Side-chain edits in an antibody Fv modelled against ribosomal protein uL29c

The starting design is an antibody Fv that sits over the C-terminal end of its target, large ribosomal subunit protein uL29c from Nemaliophycidae, and reaches across to helices near the N-terminus.

Target sequence: MEELKLEDIRKMDDATLETKILEIKKILFDFRMKQATKQSLKPHILKLYKTQLSQIMTIQHEKYVKL

Starting design: VH: QVQLVQSGAEVKKPGASVKVSCKASGYTTTRSSAHWVRQAPGQGLEWMGRIIFENGETKYAPRLQDRVTMTRDTSTSTVYMELSSLRSEDTAVYYCARVFLLPFDTQRVWGQGTTVTVSS VL: DVVMTQSPLSLPVTLGQPASISCKSSQSLLDSNGDIDLNWFQQRPGQSPRRLIYKNKPDDSGVPDRFSGSGSGTDFTLKISRVEAEDVGVYYCMQNSLSYPTFGQGTRLEIK

Predicted structure:
Amino acid sequence: MEELKLEDIRKMDDATLETKILEIKKILFDFRMKQATKQSLKPHILKLYKTQLSQIMTIQHEKYVKL
Amino acid sequence: QVQLVQSGAEVKKPGASVKVSCKASGYTTTRSSAHWVRQAPGQGLEWMGRIIFENGETKYAPRLQDRVTMTRDTSTSTVYMELSSLRSEDTAVYYCARVFLLPFDTQRVWGQGTTVTVSS
Amino acid sequence: DVVMTQSPLSLPVTLGQPASISCKSSQSLLDSNGDIDLNWFQQRPGQSPRRLIYKNKPDDSGVPDRFSGSGSGTDFTLKISRVEAEDVGVYYCMQNSLSYPTFGQGTRLEIK
Repeated sequence: MEELKLEDIRKMDDATLETKILEIKKILFDFRMKQATKQSLKPHILKLYKTQLSQIMTIQHEKYVKL
Repeated sequence: QVQLVQSGAEVKKPGASVKVSCKASGYTTTRSSAHWVRQAPGQGLEWMGRIIFENGETKYAPRLQDRVTMTRDTSTSTVYMELSSLRSEDTAVYYCARVFLLPFDTQRVWGQGTTVTVSS
Repeated sequence: DVVMTQSPLSLPVTLGQPASISCKSSQSLLDSNGDIDLNWFQQRPGQSPRRLIYKNKPDDSGVPDRFSGSGSGTDFTLKISRVEAEDVGVYYCMQNSLSYPTFGQGTRLEIK
């Protein structure tokens, strides 16, 4: 997965932001299922998805908490 | 379509408190925020503070933080702004502005305003 | 406090002509993320305010494309390419980049 730049995330419309959030949440959910069955995962890729989700959700948060 | 209805006009004496309500109707979500903006007669807009509806977290303008309290009631989709120790300078129209994060959409809605008159 | 200063405070304009409103901040609006969040609000006579321009762009499809914002740092401008009768009202800039939001004092646009 190519890392999205903050500038590119800030250009996304509401629909694209929501779609990306849902995609990354599904990936992280699948990781949790694999962890529950003790399957090995690459930790640096997990960290990348967590970081990307955090960035995207921060930008989405700004849209609804600011006047 | 989300609509906001604010409580009715109030006349208060200096030193009293006022509590203005802002109720949302129509399709709503807890992923929302509410801002209060006031406008003294013939004057501009002043941001007073905001509350995050989901968790009740507040942020206030420093000039007002000692006198303003914002709360919400999730069961009625209502937010409240209370201003204490009223002065004549607090005479204004008080606007509620709410932002709703809906799936694939963000809606921004303003209430009709509530006139608060503080007179001795 | 971040002070937002608008000029002019009163702007009589002939229908169909361009209009320009200036907004200056007392300090740079560049936040720690490299973003500037400067917005414009419109208040028509007897109505609640509405956000017209978000970060120099019309806020939604209901805002006519004759409205545009520009500027960076401390100097910002709202432009109306051709003023129409429905544009009468008061326009406020608002910074949302720092600490807490602050409004300019407003510019009253009137048709002369």

Antibody residues are labelled heavy or light and numbered sequentially along each chain. All structures and outcomes described here come from computation, and none has been checked by experiment.

The target ends in a short loop, Lys66 and Leu67, which lies between the two antibody chains. Heavy His35 and Trp110 and light Phe41 and Met94 surround the leucine, while light Asp37 forms a salt bridge with the lysine. Heavy Ser33, His35 and Arg108 and light Arg51 hydrogen-bond to the backbone of the target's last few residues. The third heavy-chain binding loop, CDR-H3, also covers target Asp14, Ala15, Glu18, Gln60 and Tyr64. Each mutant is made from, and compared with, the baseline, meaning the best design so far.

The first mutant, light p.Asn96Ser, is computed to be neutral. The asparagine in CDR-L3 rests against target Lys66, whereas serine reaches that residue through a backbone hydrogen bond. One contact apparently makes up for the other, and the starting design remains the baseline.

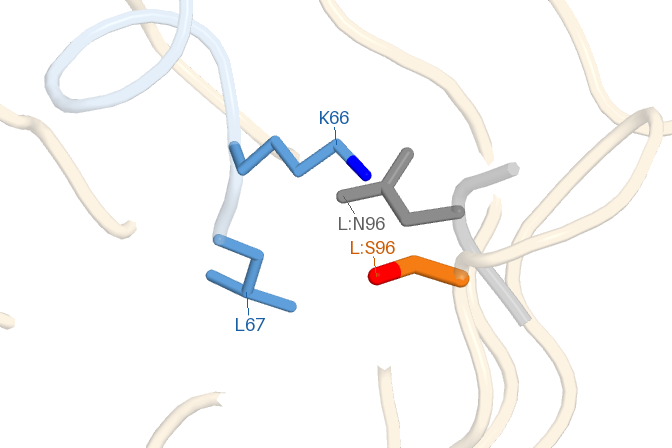
Light p.Asn96Ser beside target Lys66 and Leu67, with the old side chain gray, the new one orange and target residues blue. Only one of the repeated predictions is pictured each time, with dashes for its possible hydrogen bonds; the discussion ignores those that don't recur across predictions.

Heavy p.Thr29Phe/light p.Asp37Asn is also computed to be neutral. Heavy position 29 has no consistent target contact with either side chain. Light Asn37 gives up the salt bridge to target Lys66, and a hydrogen bond to the target Leu67 backbone passes from heavy His35 to light Asn39. The salt bridge seems dispensable in this setting.

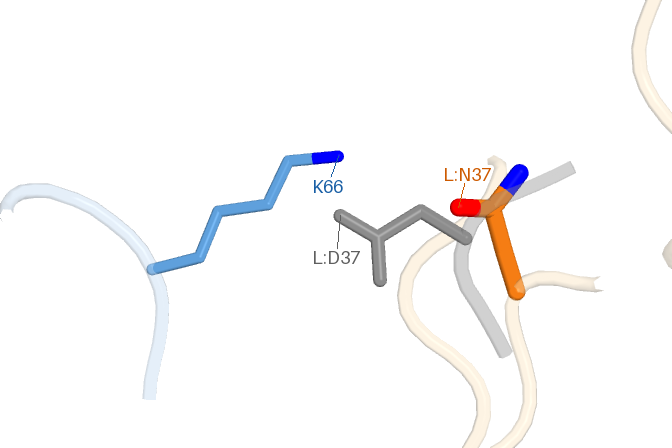
Light p.Asp37Asn beside target Lys66.

For heavy p.Leu101Lys/p.Phe104Tyr, the computed effect is negligible. Heavy Lys101 lies against target Gln60 and Tyr64 as leucine did, plausibly using its hydrocarbon stem, and heavy Tyr104 keeps the contacts with target Ala15 and Glu18. Light Met94 loses touch with target Leu67.

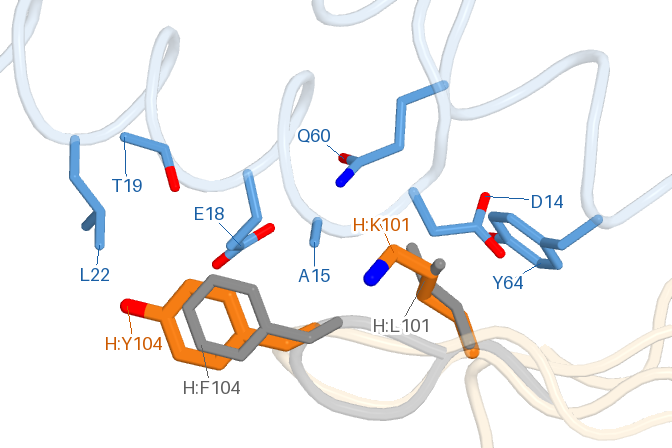
Heavy p.Leu101Lys/p.Phe104Tyr with target Asp14, Ala15, Glu18, Gln60 and Tyr64.

Heavy p.Ser33Pro/light p.Asn33Arg is computed to make no real difference. Proline touches target Tyr64 and Val65 but lacks serine's hydrogen bond to the Tyr64 backbone. The arginine, replacing a marginal contact, forms a salt bridge with target Glu62 but also approaches the positive target residues Arg10 and Lys66. Heavy Thr106 loses its hydrogen bonds to target Asp14, while heavy Asp105 escapes that residue's like charge. Gains and losses may cancel.

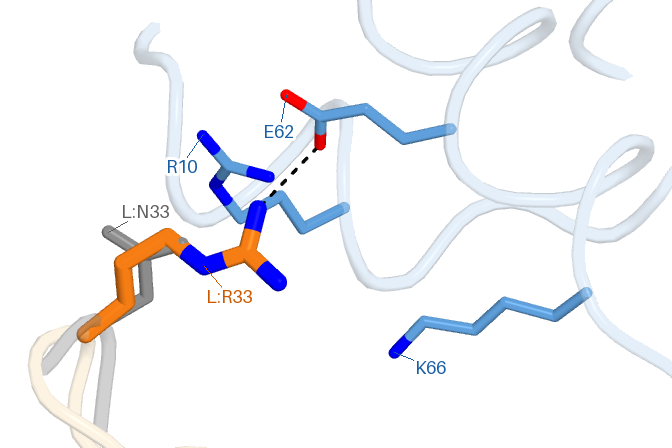
Light p.Asn33Arg with target Arg10, Glu62 and Lys66, the old binder superimposed on the new pose.

The edit heavy p.Ile52Leu is computed to be neutral. Both isomers lean on target Val65, suggesting that this hydrophobic contact tolerates a shift in side-chain branching.

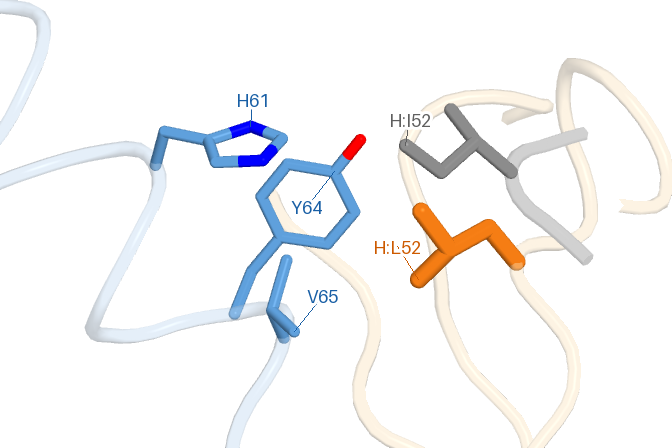
Heavy p.Ile52Leu with target His61, Tyr64 and Val65.

Heavy p.Ile52Phe/p.Arg108Val is computed to be unfavorable. Phenylalanine still meets target Val65, but valine cannot reproduce arginine's hydrogen bonds to the backbone of target Lys63 and Lys66, and only grazes Leu67. The target Leu67 backbone also loses heavy His35 and light Arg51 as partners, while gaining light Asn39. A disrupted hydrogen-bond network is a likely cause, although the bulkier ring could contribute.

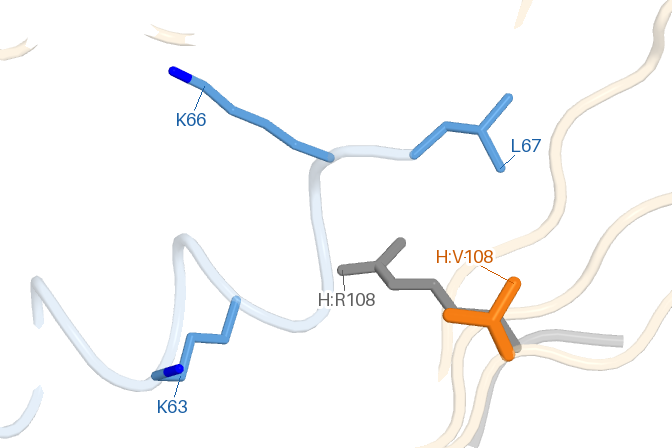
Heavy p.Arg108Val with target Lys63, Lys66 and Leu67.

A neutral outcome is computed for heavy p.Leu101Arg/light p.Asn96Gly. Heavy Arg101 retains the contacts with target Gln60 and Tyr64 and hydrogen-bonds to Gln60, but heavy Arg31 loses its own bond to that residue, so this looks like an exchange of partners. Light Gly96, like serine earlier, trades packing against target Lys66 for a backbone hydrogen bond.

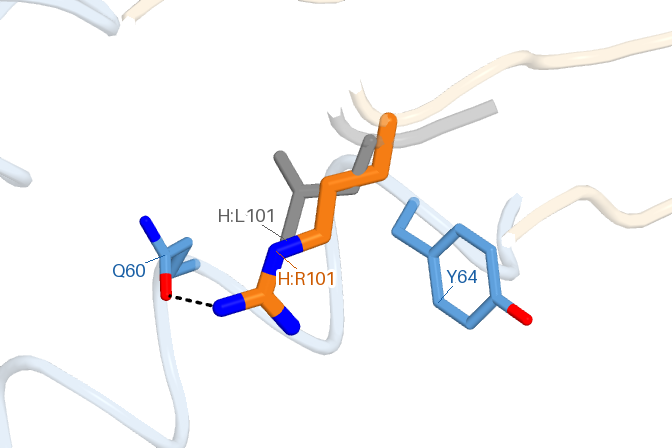
Heavy p.Leu101Arg with target Gln60 and Tyr64.

Heavy p.Phe104Ser is computed to be neutral as well. The ring's contacts with target Ala15 and Glu18 disappear, and serine merely brushes target Asp13. The interface rearranges: heavy Arg31 pairs with target Glu18, heavy Leu101 reaches target Asp14 and Lys63, and Asp14 loses both its bonds to heavy Thr106 and its closeness to heavy Asp105. These shifts may compensate for the missing ring.

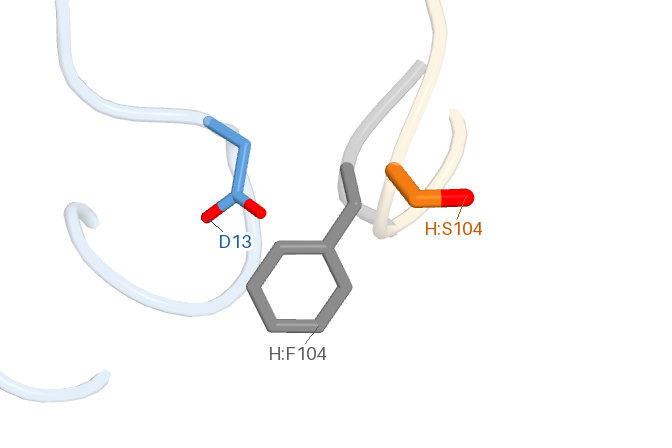
Heavy p.Phe104Ser beside target Asp13, the old binder superimposed on the new pose.

With heavy p.Ser32Thr, the computed result is essentially unchanged. Either residue only skims target Tyr64, so the added methyl group appears to have little to act on.

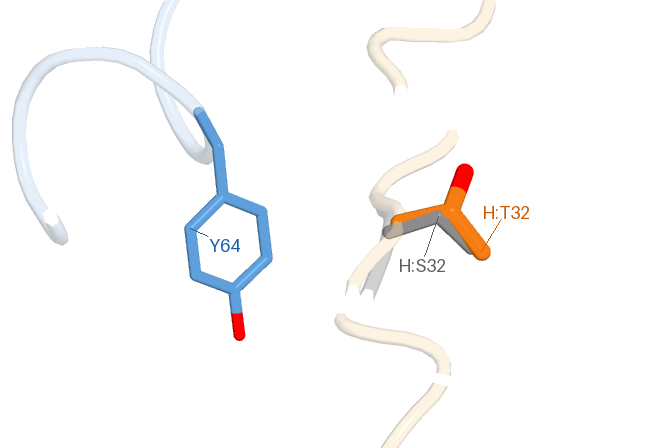
Heavy p.Ser32Thr beside target Tyr64.

Heavy p.Arg31Glu/p.His35Trp is computed to be strongly unfavorable. In the baseline, the arginine hydrogen-bonds to target Gln60, and the histidine fits against target Lys66 and Leu67 while bonding to the backbone of Val65 and Leu67. The mutant cannot be placed reliably on the target, so its contacts offer no explanation. Tryptophan may crowd the site, but its effect cannot be separated from that of the charge reversal.

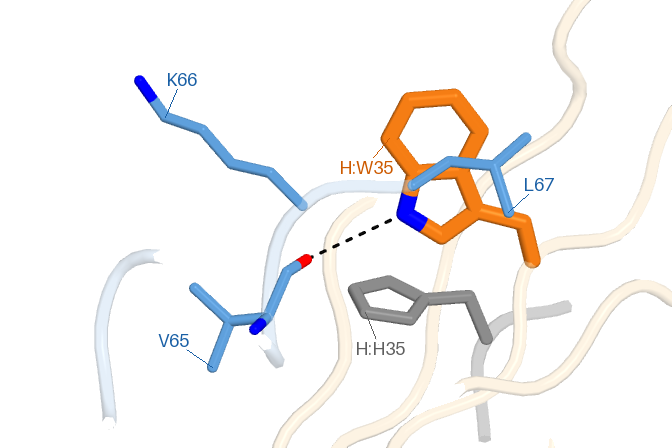
Heavy p.His35Trp with target Val65, Lys66 and Leu67.

An unfavorable outcome is computed for heavy p.His35Leu/p.Arg50His. Heavy Leu35 still touches target Lys66 and Leu67, but its side chain cannot hydrogen-bond to the target backbone. Heavy His50 engages target Val65 more than arginine did, and further packing appears around target Tyr64 and Leu67. The added packing seems not to repay the lost hydrogen bonds, though neither edit is tested alone.

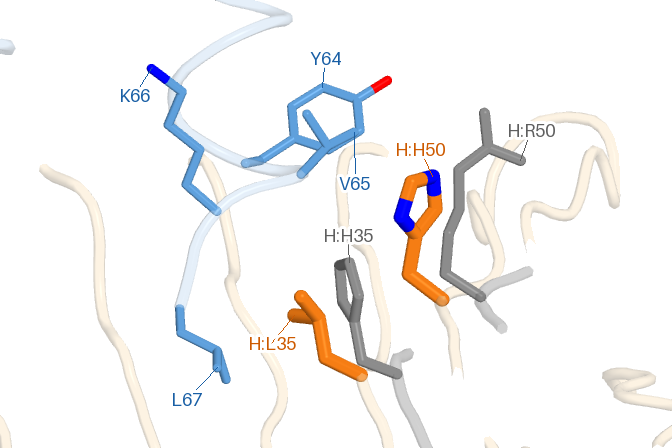
Heavy p.His35Leu/p.Arg50His with target Tyr64, Val65, Lys66 and Leu67.

The edit heavy p.Thr106Ile is computed to be favorable. Threonine hydrogen-bonds to target Asp14 through both its backbone and its hydroxyl. Isoleucine keeps the backbone bond and settles against target Asp14, Lys63 and Tyr64. The tyrosine ring and lysine stem offer nonpolar surface, and covering it is probably worth more than the hydroxyl's bond. This mutant replaces the starting design as the baseline.

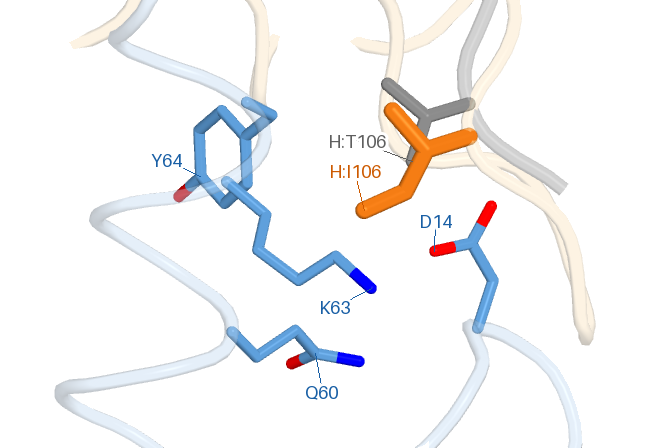
Heavy p.Thr106Ile with target Asp14, Gln60, Lys63 and Tyr64.

At the same position, heavy p.Ile106Glu is computed to be strongly unfavorable. Glutamate still touches target Asp14 but loses the backbone hydrogen bond and the contacts with target Lys63 and Tyr64. It also brings two carboxylates close together, so repulsion likely compounds the loss of packing. Isoleucine stays.

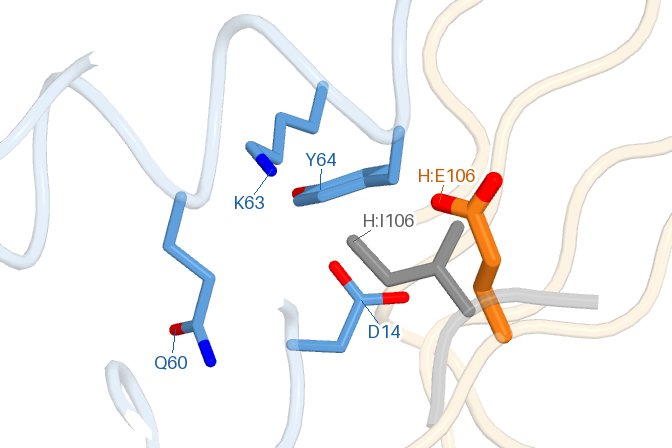
Heavy p.Ile106Glu with target Asp14, Gln60, Lys63 and Tyr64.

For heavy p.Val99Gln/light p.Leu38Phe, the computed effect is favorable. Valine simply abuts target Tyr64. The longer glutamine keeps that contact, reaches target Leu67, and hydrogen-bonds to the backbone of target Tyr64 and Lys66. Meanwhile, heavy Arg108 releases the target Lys66 backbone and heavy Trp110 parts from target Leu67. The end of a helix exposes unpaired backbone groups, which suit an amide side chain. Light position 38 has no persistent target contact before or after, but an indirect contribution cannot be excluded. Both edits enter the baseline.

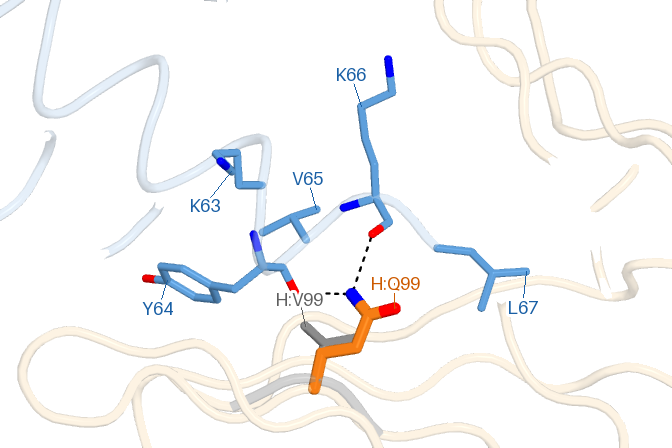
Heavy p.Val99Gln with target Lys63 through Leu67.

Repeated on this baseline, heavy p.Ile52Leu is again computed to be neutral. Its contact with target Val65 persists, although heavy Arg50 no longer rests on that valine, nor heavy Glu54 on target Tyr64. The edit is not kept.

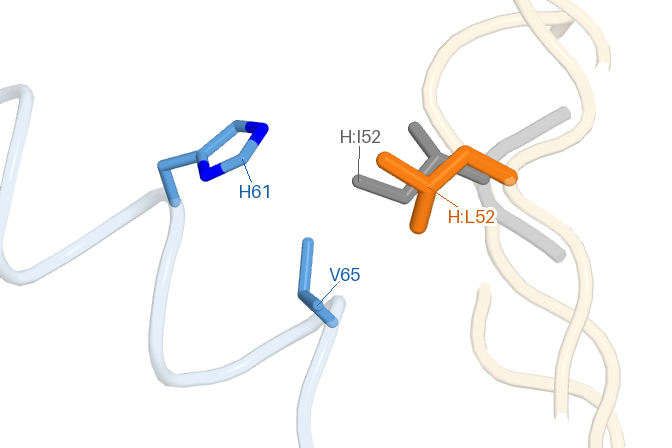
Heavy p.Ile52Leu with target His61 and Val65.

Heavy p.Asp105Tyr is computed to be favorable. The aspartate holds a negative charge close to target Asp14, whereas the uncharged tyrosine hardly contacts it. Neighbouring heavy Phe104 gains a hydrogen bond between its backbone and that of target Ala15. The benefit probably comes from relieved repulsion and a better-seated loop more than from the new ring. This edit is carried forward.

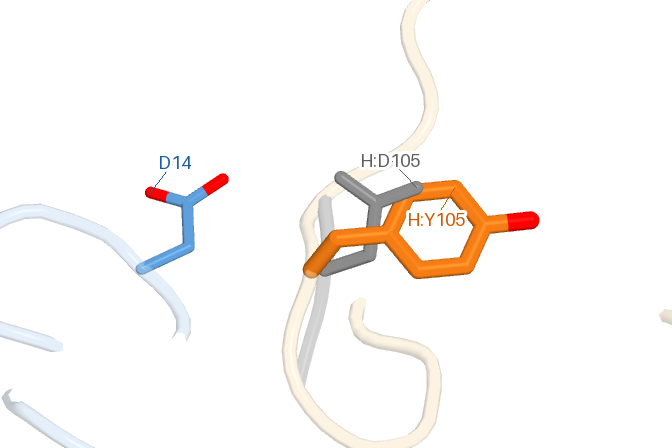
Heavy p.Asp105Tyr beside target Asp14.

A strongly unfavorable result is computed for heavy p.Glu54His/p.Ile106Asn. Heavy Glu54 lies against target Tyr64 and hydrogen-bonds to it, while histidine scarcely reaches it. Heavy Asn106 keeps the backbone bond to target Asp14 and touches Asp14 and Tyr64, but loses target Lys63. Hydrogen bonds from heavy Phe104 to target Glu18 and from heavy Arg108 to target Lys63 also vanish. This fits a preference for a nonpolar residue at heavy position 106, though either edit could be responsible, and the baseline stands.

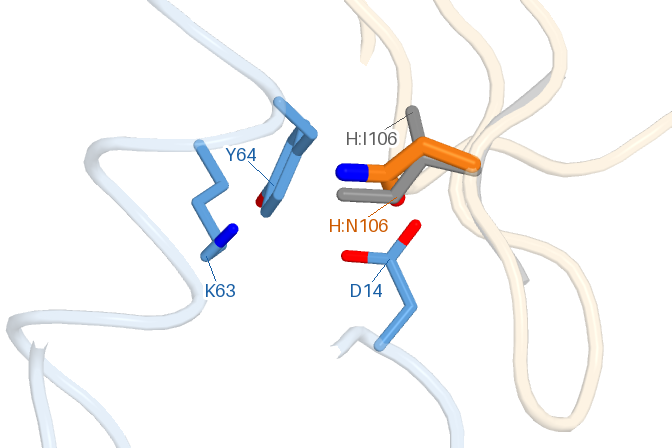
Heavy p.Ile106Asn with target Asp14, Lys63 and Tyr64.

Heavy p.Gln99Val/p.Ile106Thr, which restores two starting residues, is computed to be strongly unfavorable. Valine forfeits glutamine's bonds to the target backbone and its contact with target Leu67. Threonine regains a side-chain bond to target Asp14 but no longer covers target Lys63 and Tyr64. Heavy Arg108 recovers its bond to the target Lys66 backbone, evidently too little to compensate. The result supports the value of the glutamine and isoleucine as a pair, and both are retained.

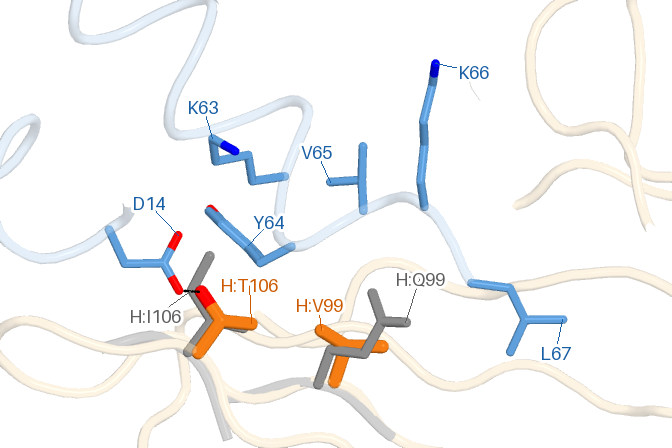
Heavy p.Gln99Val/p.Ile106Thr with target Asp14 and Lys63 through Leu67.

The best design overall carries heavy p.Val99Gln/p.Asp105Tyr/p.Thr106Ile and light p.Leu38Phe. It is computed to be far more favorable than the start, and its interface is predicted with confidence.

Final design: VH: QVQLVQSGAEVKKPGASVKVSCKASGYTTTRSSAHWVRQAPGQGLEWMGRIIFENGETKYAPRLQDRVTMTRDTSTSTVYMELSSLRSEDTAVYYCARQFLLPFYIQRVWGQGTTVTVSS VL: DVVMTQSPLSLPVTLGQPASISCKSSQSLLDSNGDIDFNWFQQRPGQSPRRLIYKNKPDDSGVPDRFSGSGSGTDFTLKISRVEAEDVGVYYCMQNSLSYPTFGQGTRLEIK

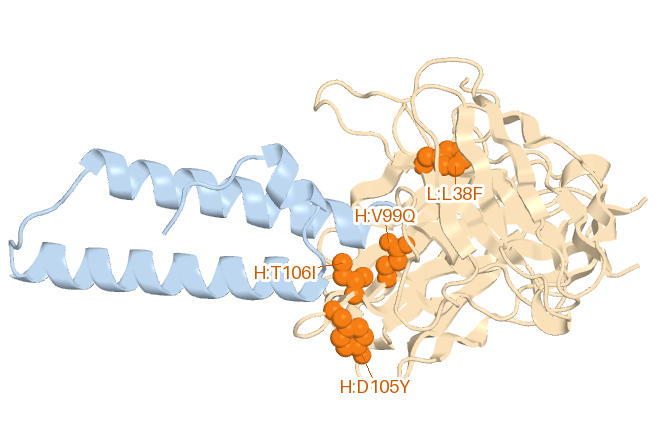
The final complex, with the target pale blue, the binder pale orange and side chains that differ from the start as orange spheres.

Against this target, the predictions favor a binder that encloses target Leu67 in nonpolar side chains, such as light Phe41 and Met94, while hydrogen-bonding to the target backbone from Lys63 to Leu67. Heavy His35, Gln99 and Arg108 supply much of that bonding, and mutants replacing any of them fare worse, although each carries a second edit. In CDR-H3, the predictions favor a hydrophobic side chain at heavy position 106, against target Lys63 and Tyr64, and an uncharged one at heavy position 105. Heavy positions 101 and 104 and light position 96 are more tolerant, and heavy position 52 accepts isoleucine or leucine. The features to avoid are negative charge beside target Asp14, the exchange of hydrogen bonds around the target's terminal loop for packing alone, and possibly extra bulk at heavy position 35.